# Mutating a minibinder against a SpoVT-AbrB domain protein

The target is a SpoVT-AbrB domain-containing protein from Thermoprotei, possibly just one domain of it. The site is mostly β-strand, offering backbone for pairing beside a hydrophobic patch with charged residues at its rim.

Target sequence: MKEREVEAKRLVGKKQVRGKVYEYEYYTLPLNLYIPKSMVEKFGKKFMLQLDEDTGTITIKPSGG

Starting minibinder, 83 residues: QSELERRYERRAGGLAVIMRPDGTIVIRPLEDAESERQREAAARFMRAIQKYIADDAPIDEEELRRIAEENPEMPELMRRGFQ

Here is the predicted structure of the unmutated complex.
């Protein structure tokens, strides 16, 4: 098992729906993976990325805040 | 929260992404991907992340961008897949 800790970065995005622009907050990990704001609010910004080299499965677990 | 409500599972481009109630996210390739393109895209994505984790190397942002461009269904998962 290999693992690496990362910290989620807060960003503000824009979404256009039928010509109307909406702003929203989201978080990313260095994997270009978006996670919802509510997840960070509940579990914190720090996550542990875990690689199971036998199965190739990637697991991302909260590790604090 | 019931077992049925605790699981959020998305299928995108050959990947299964599962979010558990404790905040754990699991990403794995689908065994029953609909096309070879999807299977290859999933393998490329997994290799990029595995290298990032295992080798403590910079993430290959260009490879991730190319995967997303070739597989439109994957960016939705990578952008807002859990909201």
């Amino acid at each position: 098992m290999k693992e690496r800790e990362v910290e989620a970065k807060r960003l503000v995005g824009k979404k256009q729906v039928r010509g109307k622009v909406y702003e929203y907050e989201y978080y990313t990990l260095p994997l270009n993976l978006y996670i919802p704001k509510s997840m960070v609010e509940k579990f914190g910004k720090k996550f542990m990325l875990q690689l199971d080299e036998d199965t190739g499965t990637i697991t991302i677990k909260p590790s604090g805040g | 929260q019931s077992e049925l409500e605790r699981r959020y599972e998305r299928r995108a481009g050959g990947l299964a992404v599962i979010m558990r109630p404790d905040g754990t996210i699991v990403i794995r390739p689908l065994e029953d991907a609909e096309s070879e393109r999807q299977r290859e895209a999933a393998a490329r994505f997994m290799r990029a992340i595995q290298k990032y984790i295992a080798d403590d190397a910079p993430i290959d942002e260009e490879e991730l961008r190319r995967i997303a461009e070739e597989n439109p269904e994957m960016p939705e998962l990578m952008r807002r897949g859990f909201q």

All structures and binding changes here are computed, and none has been checked by experiment.

In the starting model, our first baseline, binder Ile25 and Ile27 on strand 3 pair with the backbone of target Ile60 and Ile58. The binder's helix 2 lies across target Leu31, Leu49, Leu51 and Ile58, while its C-terminal loop reaches target Leu33, Tyr34 and Pro36.

## I27T+Q50M+I53A

I27T+Q50M+I53A is predicted to bind more weakly than the baseline and is dropped. Binder Thr27 keeps the strand pairing, but Met50 loses the hydrogen bond to target Gly56. On helix 2, binder Ile53 touches target Lys2, Glu3, Leu49, Leu51 and Ile58, whereas alanine reaches only Leu51. Lost packing is a plausible cause, though no mutation is isolated.

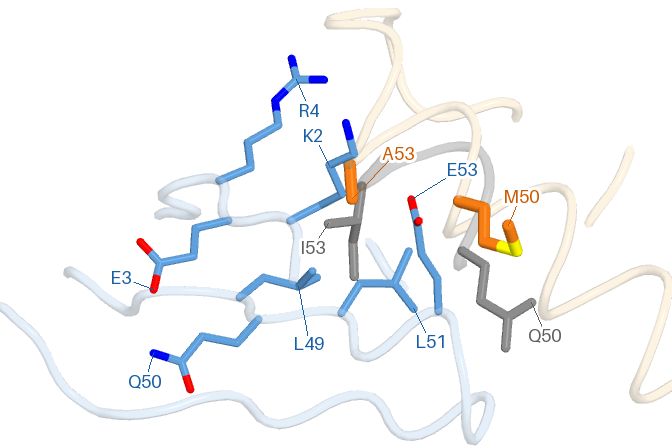
I53A and Q50M near target Lys2, Leu49 and Leu51, with old side chains gray, new ones orange and target residues blue. In every panel, a dashed line is a polar contact in that particular model; some don't hold up in repeat predictions, and the text doesn't count them.

## T24S+I53V+D56Y

Computed binding holds level with T24S+I53V+D56Y, so the baseline stays. Binder Ser24 still meets target Lys61, and Val53 keeps most of isoleucine's contacts, probably because it too is branched and nonpolar. Binder Tyr56 trades a salt bridge with target Arg4 for packing against it and a hydrogen bond to the target's Glu3 backbone.

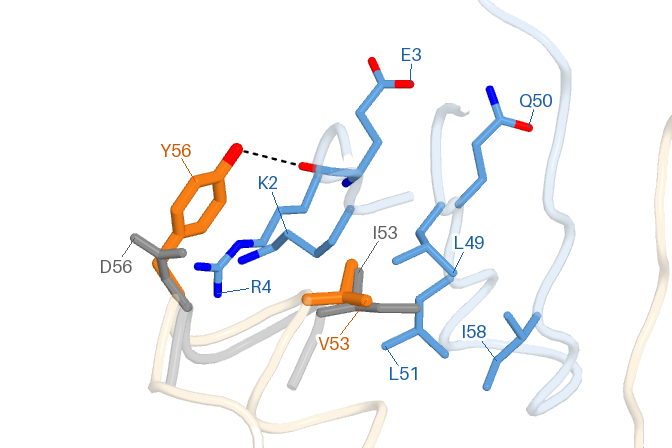
I53V and D56Y beside target Glu3, Arg4 and Leu51.

## G23I+L64W+R79M

G23I+L64W+R79M comes out far behind in the prediction and is discarded. The mutant cannot be placed reliably, so only the old contacts offer clues. Binder Gly23 on strand 3 grazes target Met39, Phe43, Ile60 and Pro62, where isoleucine may not fit. Tryptophan at binder position 64 could also crowd target Leu31, and replacing binder Arg79 may disturb its contact with target Tyr34.

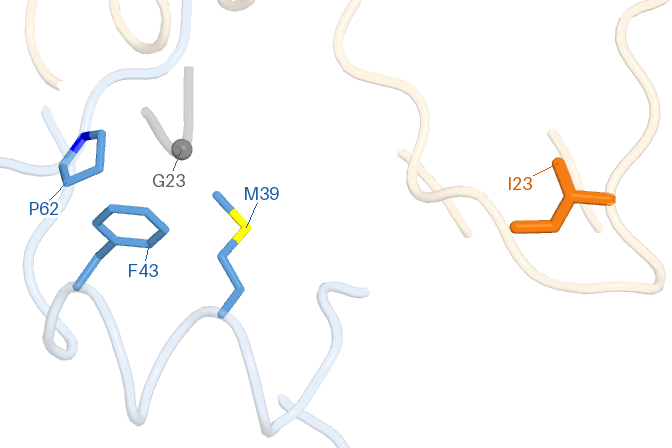
G23I laid onto the baseline pose, near target Met39, Phe43 and Pro62.

## Q50N

Q50N leaves predicted binding about the same and is not kept. The shorter amide still rests on target Leu51 but loses the hydrogen bond to target Gly56, suggesting that this bond is dispensable.

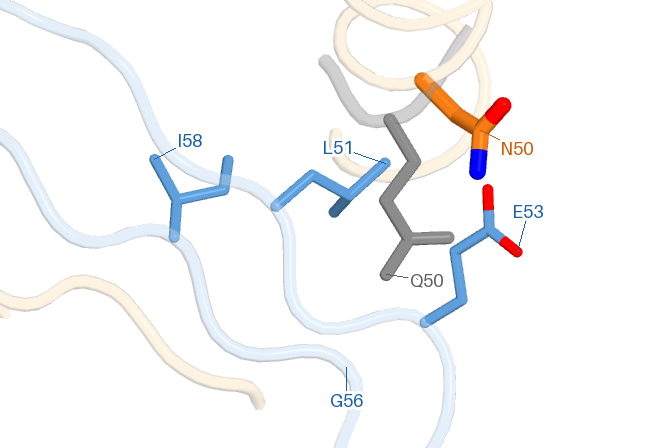
Q50N near target Leu51, Gly56 and Ile58.

## A54V+A57S+M78F

A54V+A57S+M78F ties with the baseline in the prediction and is set aside. Binder Val54 gains packing against target Lys2, and Ser57 keeps its backbone bond to target Arg4. In the binder's terminal loop, Phe78 gives up methionine's contact with target Leu33 and only skims Asn32 and Tyr34. These changes may cancel, or each may be small.

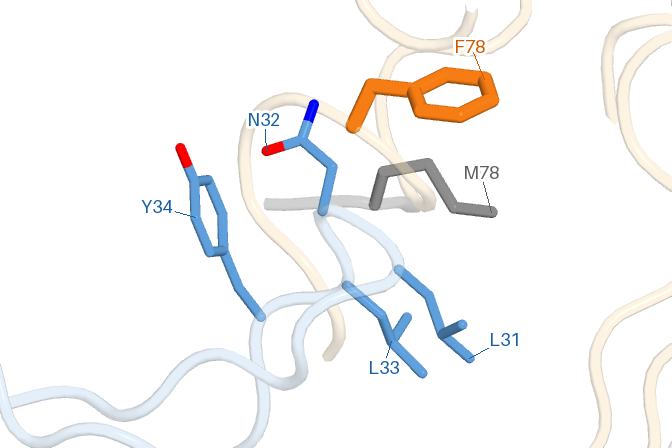
M78F beside target Asn32, Leu33 and Tyr34.

## D55E

With D55E, computed binding is essentially unchanged, and the baseline stands. Neither acid at this helix 2 position makes lasting contact with the target.

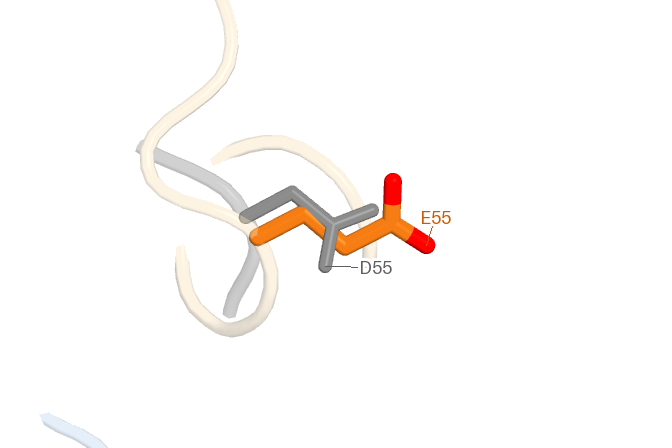
D55E, with no target residue close enough to draw.

## A57Q

A57Q is neutral in the prediction and is not adopted. This binder loop residue bonds to target Arg4 through its backbone, which presumably explains why alanine, serine and glutamine all serve.

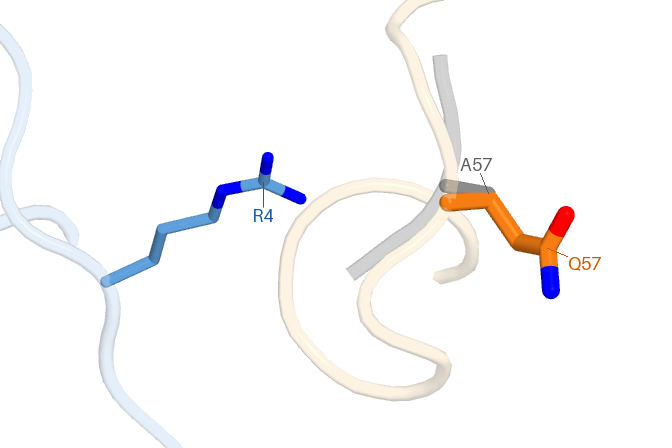
A57Q beside target Arg4.

## A54V

On its own, A54V is predicted to bind about as tightly as the baseline, which remains. Valine on helix 2 turns a glancing approach to target Lys2 into packing, but contact with a flexible rim lysine appears to be worth little.

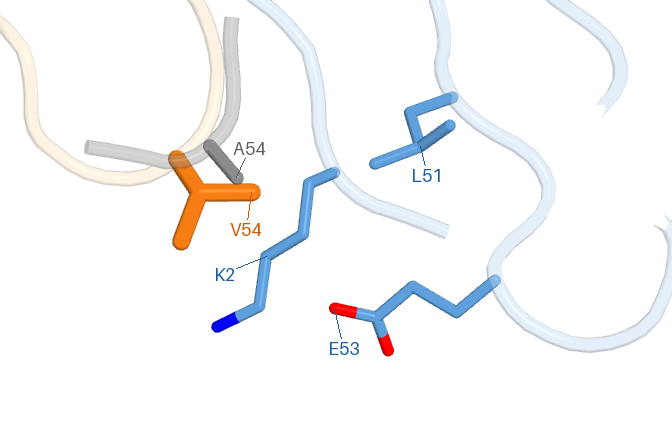
A54V near target Lys2 and Leu51.

## I49D+Y52F+R79E

I49D+Y52F+R79E makes little difference to computed binding and is not retained. Binder Phe52 keeps tyrosine's contacts, so the hydroxyl looks unnecessary. Binder Asp49 still lies against target Leu31 and Ile58, normally a costly place for a charge. Binder Glu79 leaves target Tyr34 for Pro36 and forms hydrogen bonds to target Ser38 and the Lys37 backbone, which might compensate.

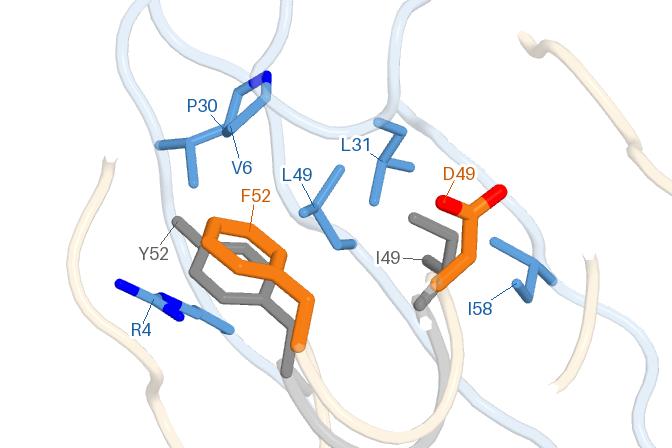
Y52F and I49D among target Arg4, Leu31, Leu49 and Ile58.

## R7E+E40R+I49L

The prediction puts R7E+E40R+I49L level with the baseline, so nothing carries forward. The charge reversals on helices 1 and 2 make no stable target contact. Binder Leu49 covers target Leu31 and Ile58 as isoleucine does, a like-for-like hydrophobic exchange.

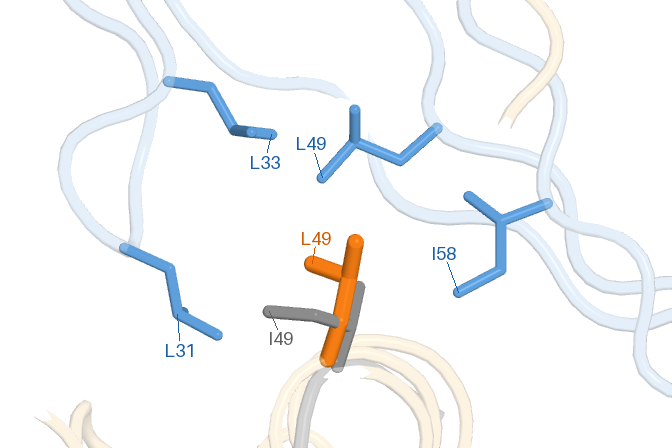
I49L near target Leu31 and Ile58.

## M78Y

M78Y has no clear effect on predicted binding and is passed over. The binder side chain moves from target Leu33 to Tyr34, apparently swapping one packing partner for another of similar value.

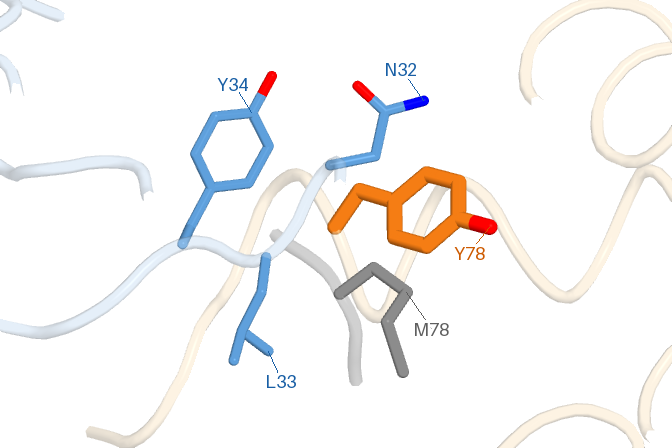
M78Y beside target Leu33 and Tyr34.

## Q50K+I53F+R79W

Computed binding stays about where it is with Q50K+I53F+R79W, and the baseline holds. Binder Phe53 spreads onto target Arg4 and Gln50 but leaves Ile58, while binder Trp79 adds target Asn32. Meanwhile binder Lys50 loses the bond to target Gly56, and binder Tyr52 comes off target Pro30 and Leu31. The extra bulk seems merely to redistribute contact.

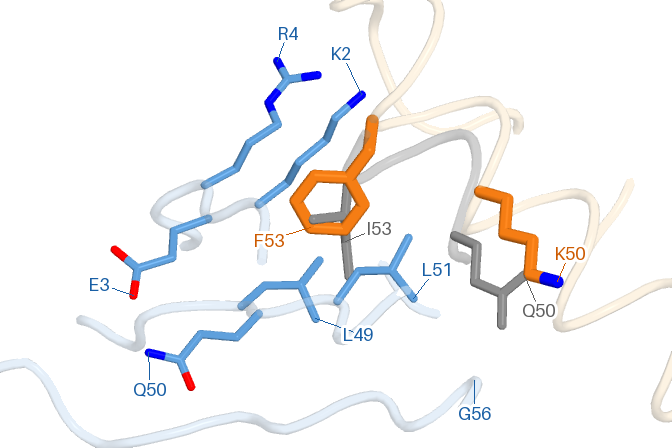
I53F and Q50K near target Arg4, Leu49, Leu51 and Gly56.

## I27L

I27L comes out even in the prediction and is not taken up. Leucine preserves the strand pairing and adds packing against target Leu33, Ile58 and Ile60, while binder Tyr52 loses target Pro30. The contacts do not clearly explain why that hydrophobic packing brings no gain.

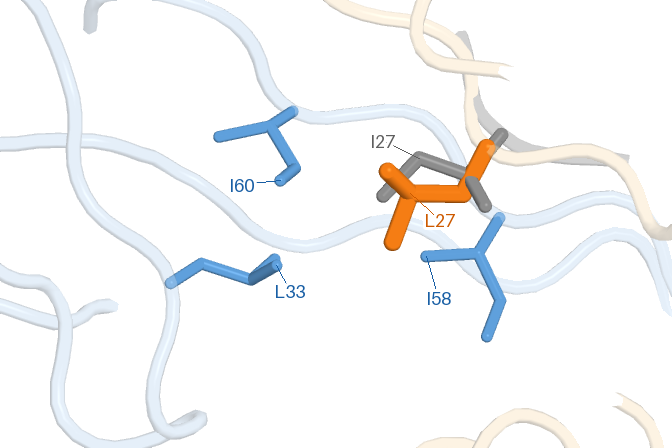
I27L against target Leu33, Ile58 and Ile60.

## L77V

Predicted binding hardly moves with L77V, so leucine stays. Neither side chain at this binder loop position engages the target consistently in these models.

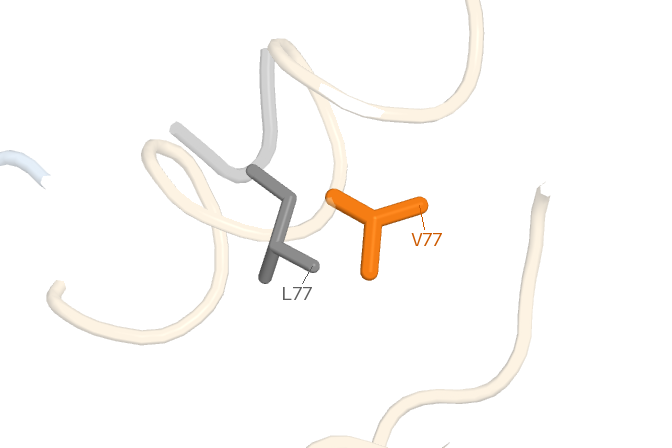
L77V, with no target residue near enough to show.

## R28Y

R28Y matches the baseline in computed binding and is left behind. Arginine here on strand 3 has no persistent partner, and tyrosine only brushes target Thr57, probably burying too little surface to matter.

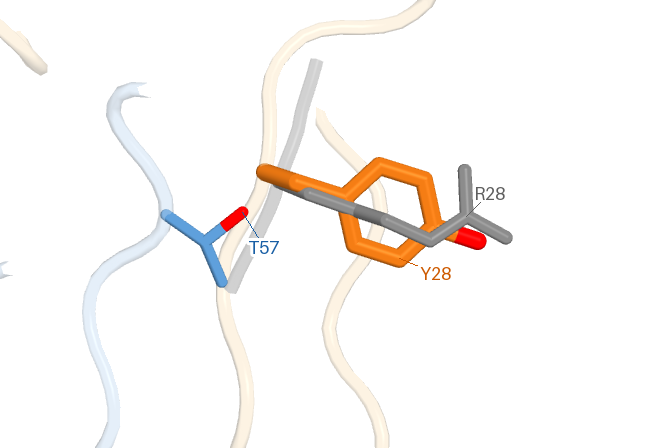
R28Y beside target Thr57.

## F45Y

F45Y is predicted to bind more tightly and becomes the new baseline. Binder Phe45 on helix 2 has no stable target contact, whereas tyrosine lies against target Leu31 and hydrogen bonds to its backbone. The hydroxyl is the only chemical difference, and it likely anchors the ring by finding a polar partner beside the hydrophobic patch.

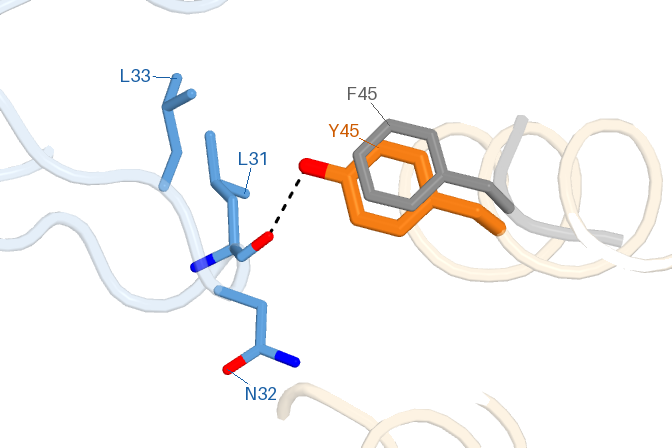
F45Y near target Leu31, Asn32 and Leu33.

## Y45F+Q50R+P75A

Against the new baseline, Y45F+Q50R+P75A is predicted to bind about equally, so the Tyr45 design remains. Binder Phe45 loses the hydrogen bond but still touches target Leu31. Binder Arg50 keeps the bond to target Gly56, Ala75 stays clear of the target, and binder Met78 gains backbone pairing with target Tyr34. Such changes may mask the missing hydroxyl, which does not look essential in every setting.

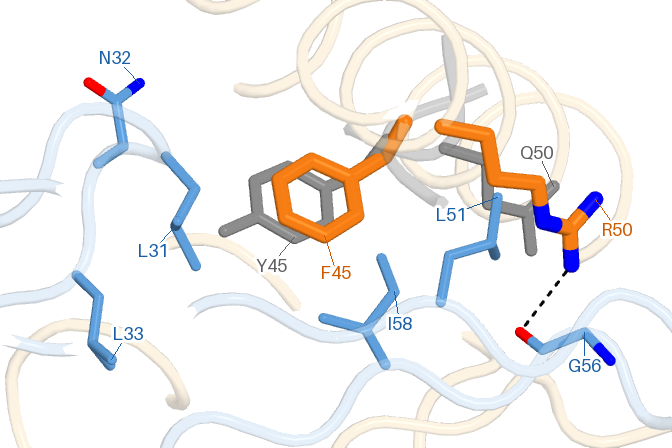
Q50R and Y45F near target Leu31, Leu51 and Gly56.

## P29Y+D56G+G81P

P29Y+D56G+G81P is predicted to boost binding, and all three mutations are kept. Two previously unengaged binder positions find partners: Tyr29 on strand 3 meets target Gly56, and Pro81 in the terminal loop sits against target Tyr26 and Tyr34. Proline suits aromatic faces and may also stiffen the loop.

Binder Gly56 forfeits the salt bridge to target Arg4, which now bonds to the backbone of binder Ile53 instead of Ala57. Binder Tyr52 releases target Pro30 and Leu31, while binder Glu61 picks up that proline. No single mutation can be given the credit.

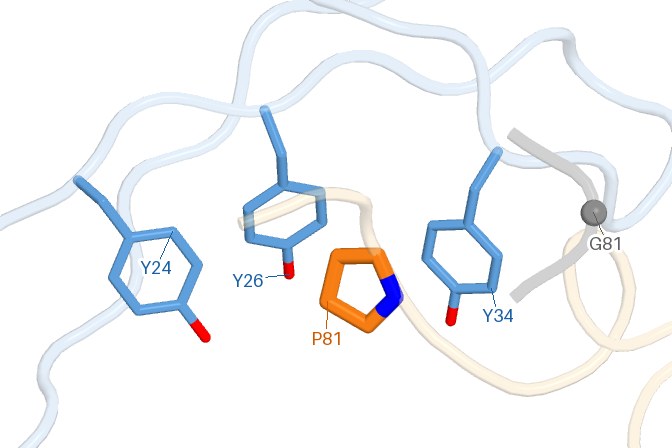
G81P near target Tyr24, Tyr26 and Tyr34, with the old binder laid onto the new pose.

## The final design: P29Y+F45Y+D56G+G81P

The best design comes out far ahead of the start in the prediction, and its interface is modelled with confidence.

Final sequence: QSELERRYERRAGGLAVIMRPDGTIVIRYLEDAESERQREAAARYMRAIQKYIADGAPIDEEELRRIAEENPEMPELMRRPFQ

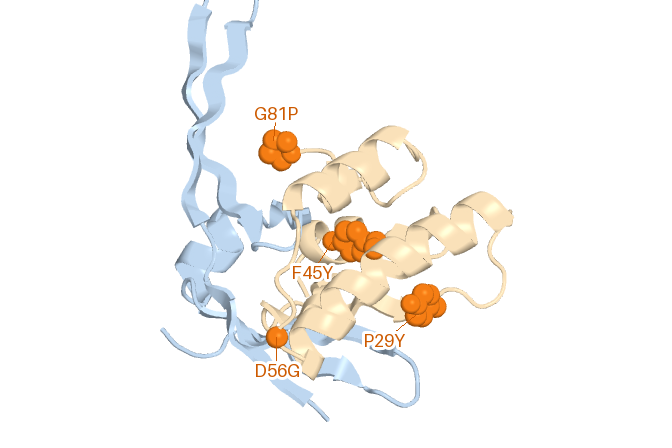
The final complex, with the target pale blue, the binder pale orange and side chains that differ from the start as orange spheres.

## What this target wants

The predictions favor a binder that pairs positions 25 and 27 with the backbone of target Ile60 and Ile58, and covers the neighboring hydrophobic patch with Met46, Ile49, an aromatic ring at 52 and a nonpolar residue at least as large as valine at 53. Tyrosine at binder position 45, reaching the target's Leu31 backbone, is the only predicted gain isolated by a single mutation.

Binder Tyr29, Gly56 and Pro81 are favored as a set, in a design whose terminal loop lays Pro81 and Phe82 against target Tyr34 and its neighbors. Binder positions 50, 54, 55, 57 and 78 tolerate change, and the salt bridge to target Arg4 appears optional.

The predictions argue against I27T+Q50M+I53A, which thins the central packing, and most strongly against G23I+L64W+R79M, which adds bulk close to the target. Both cautions apply to the combinations, since the individual culprits remain uncertain.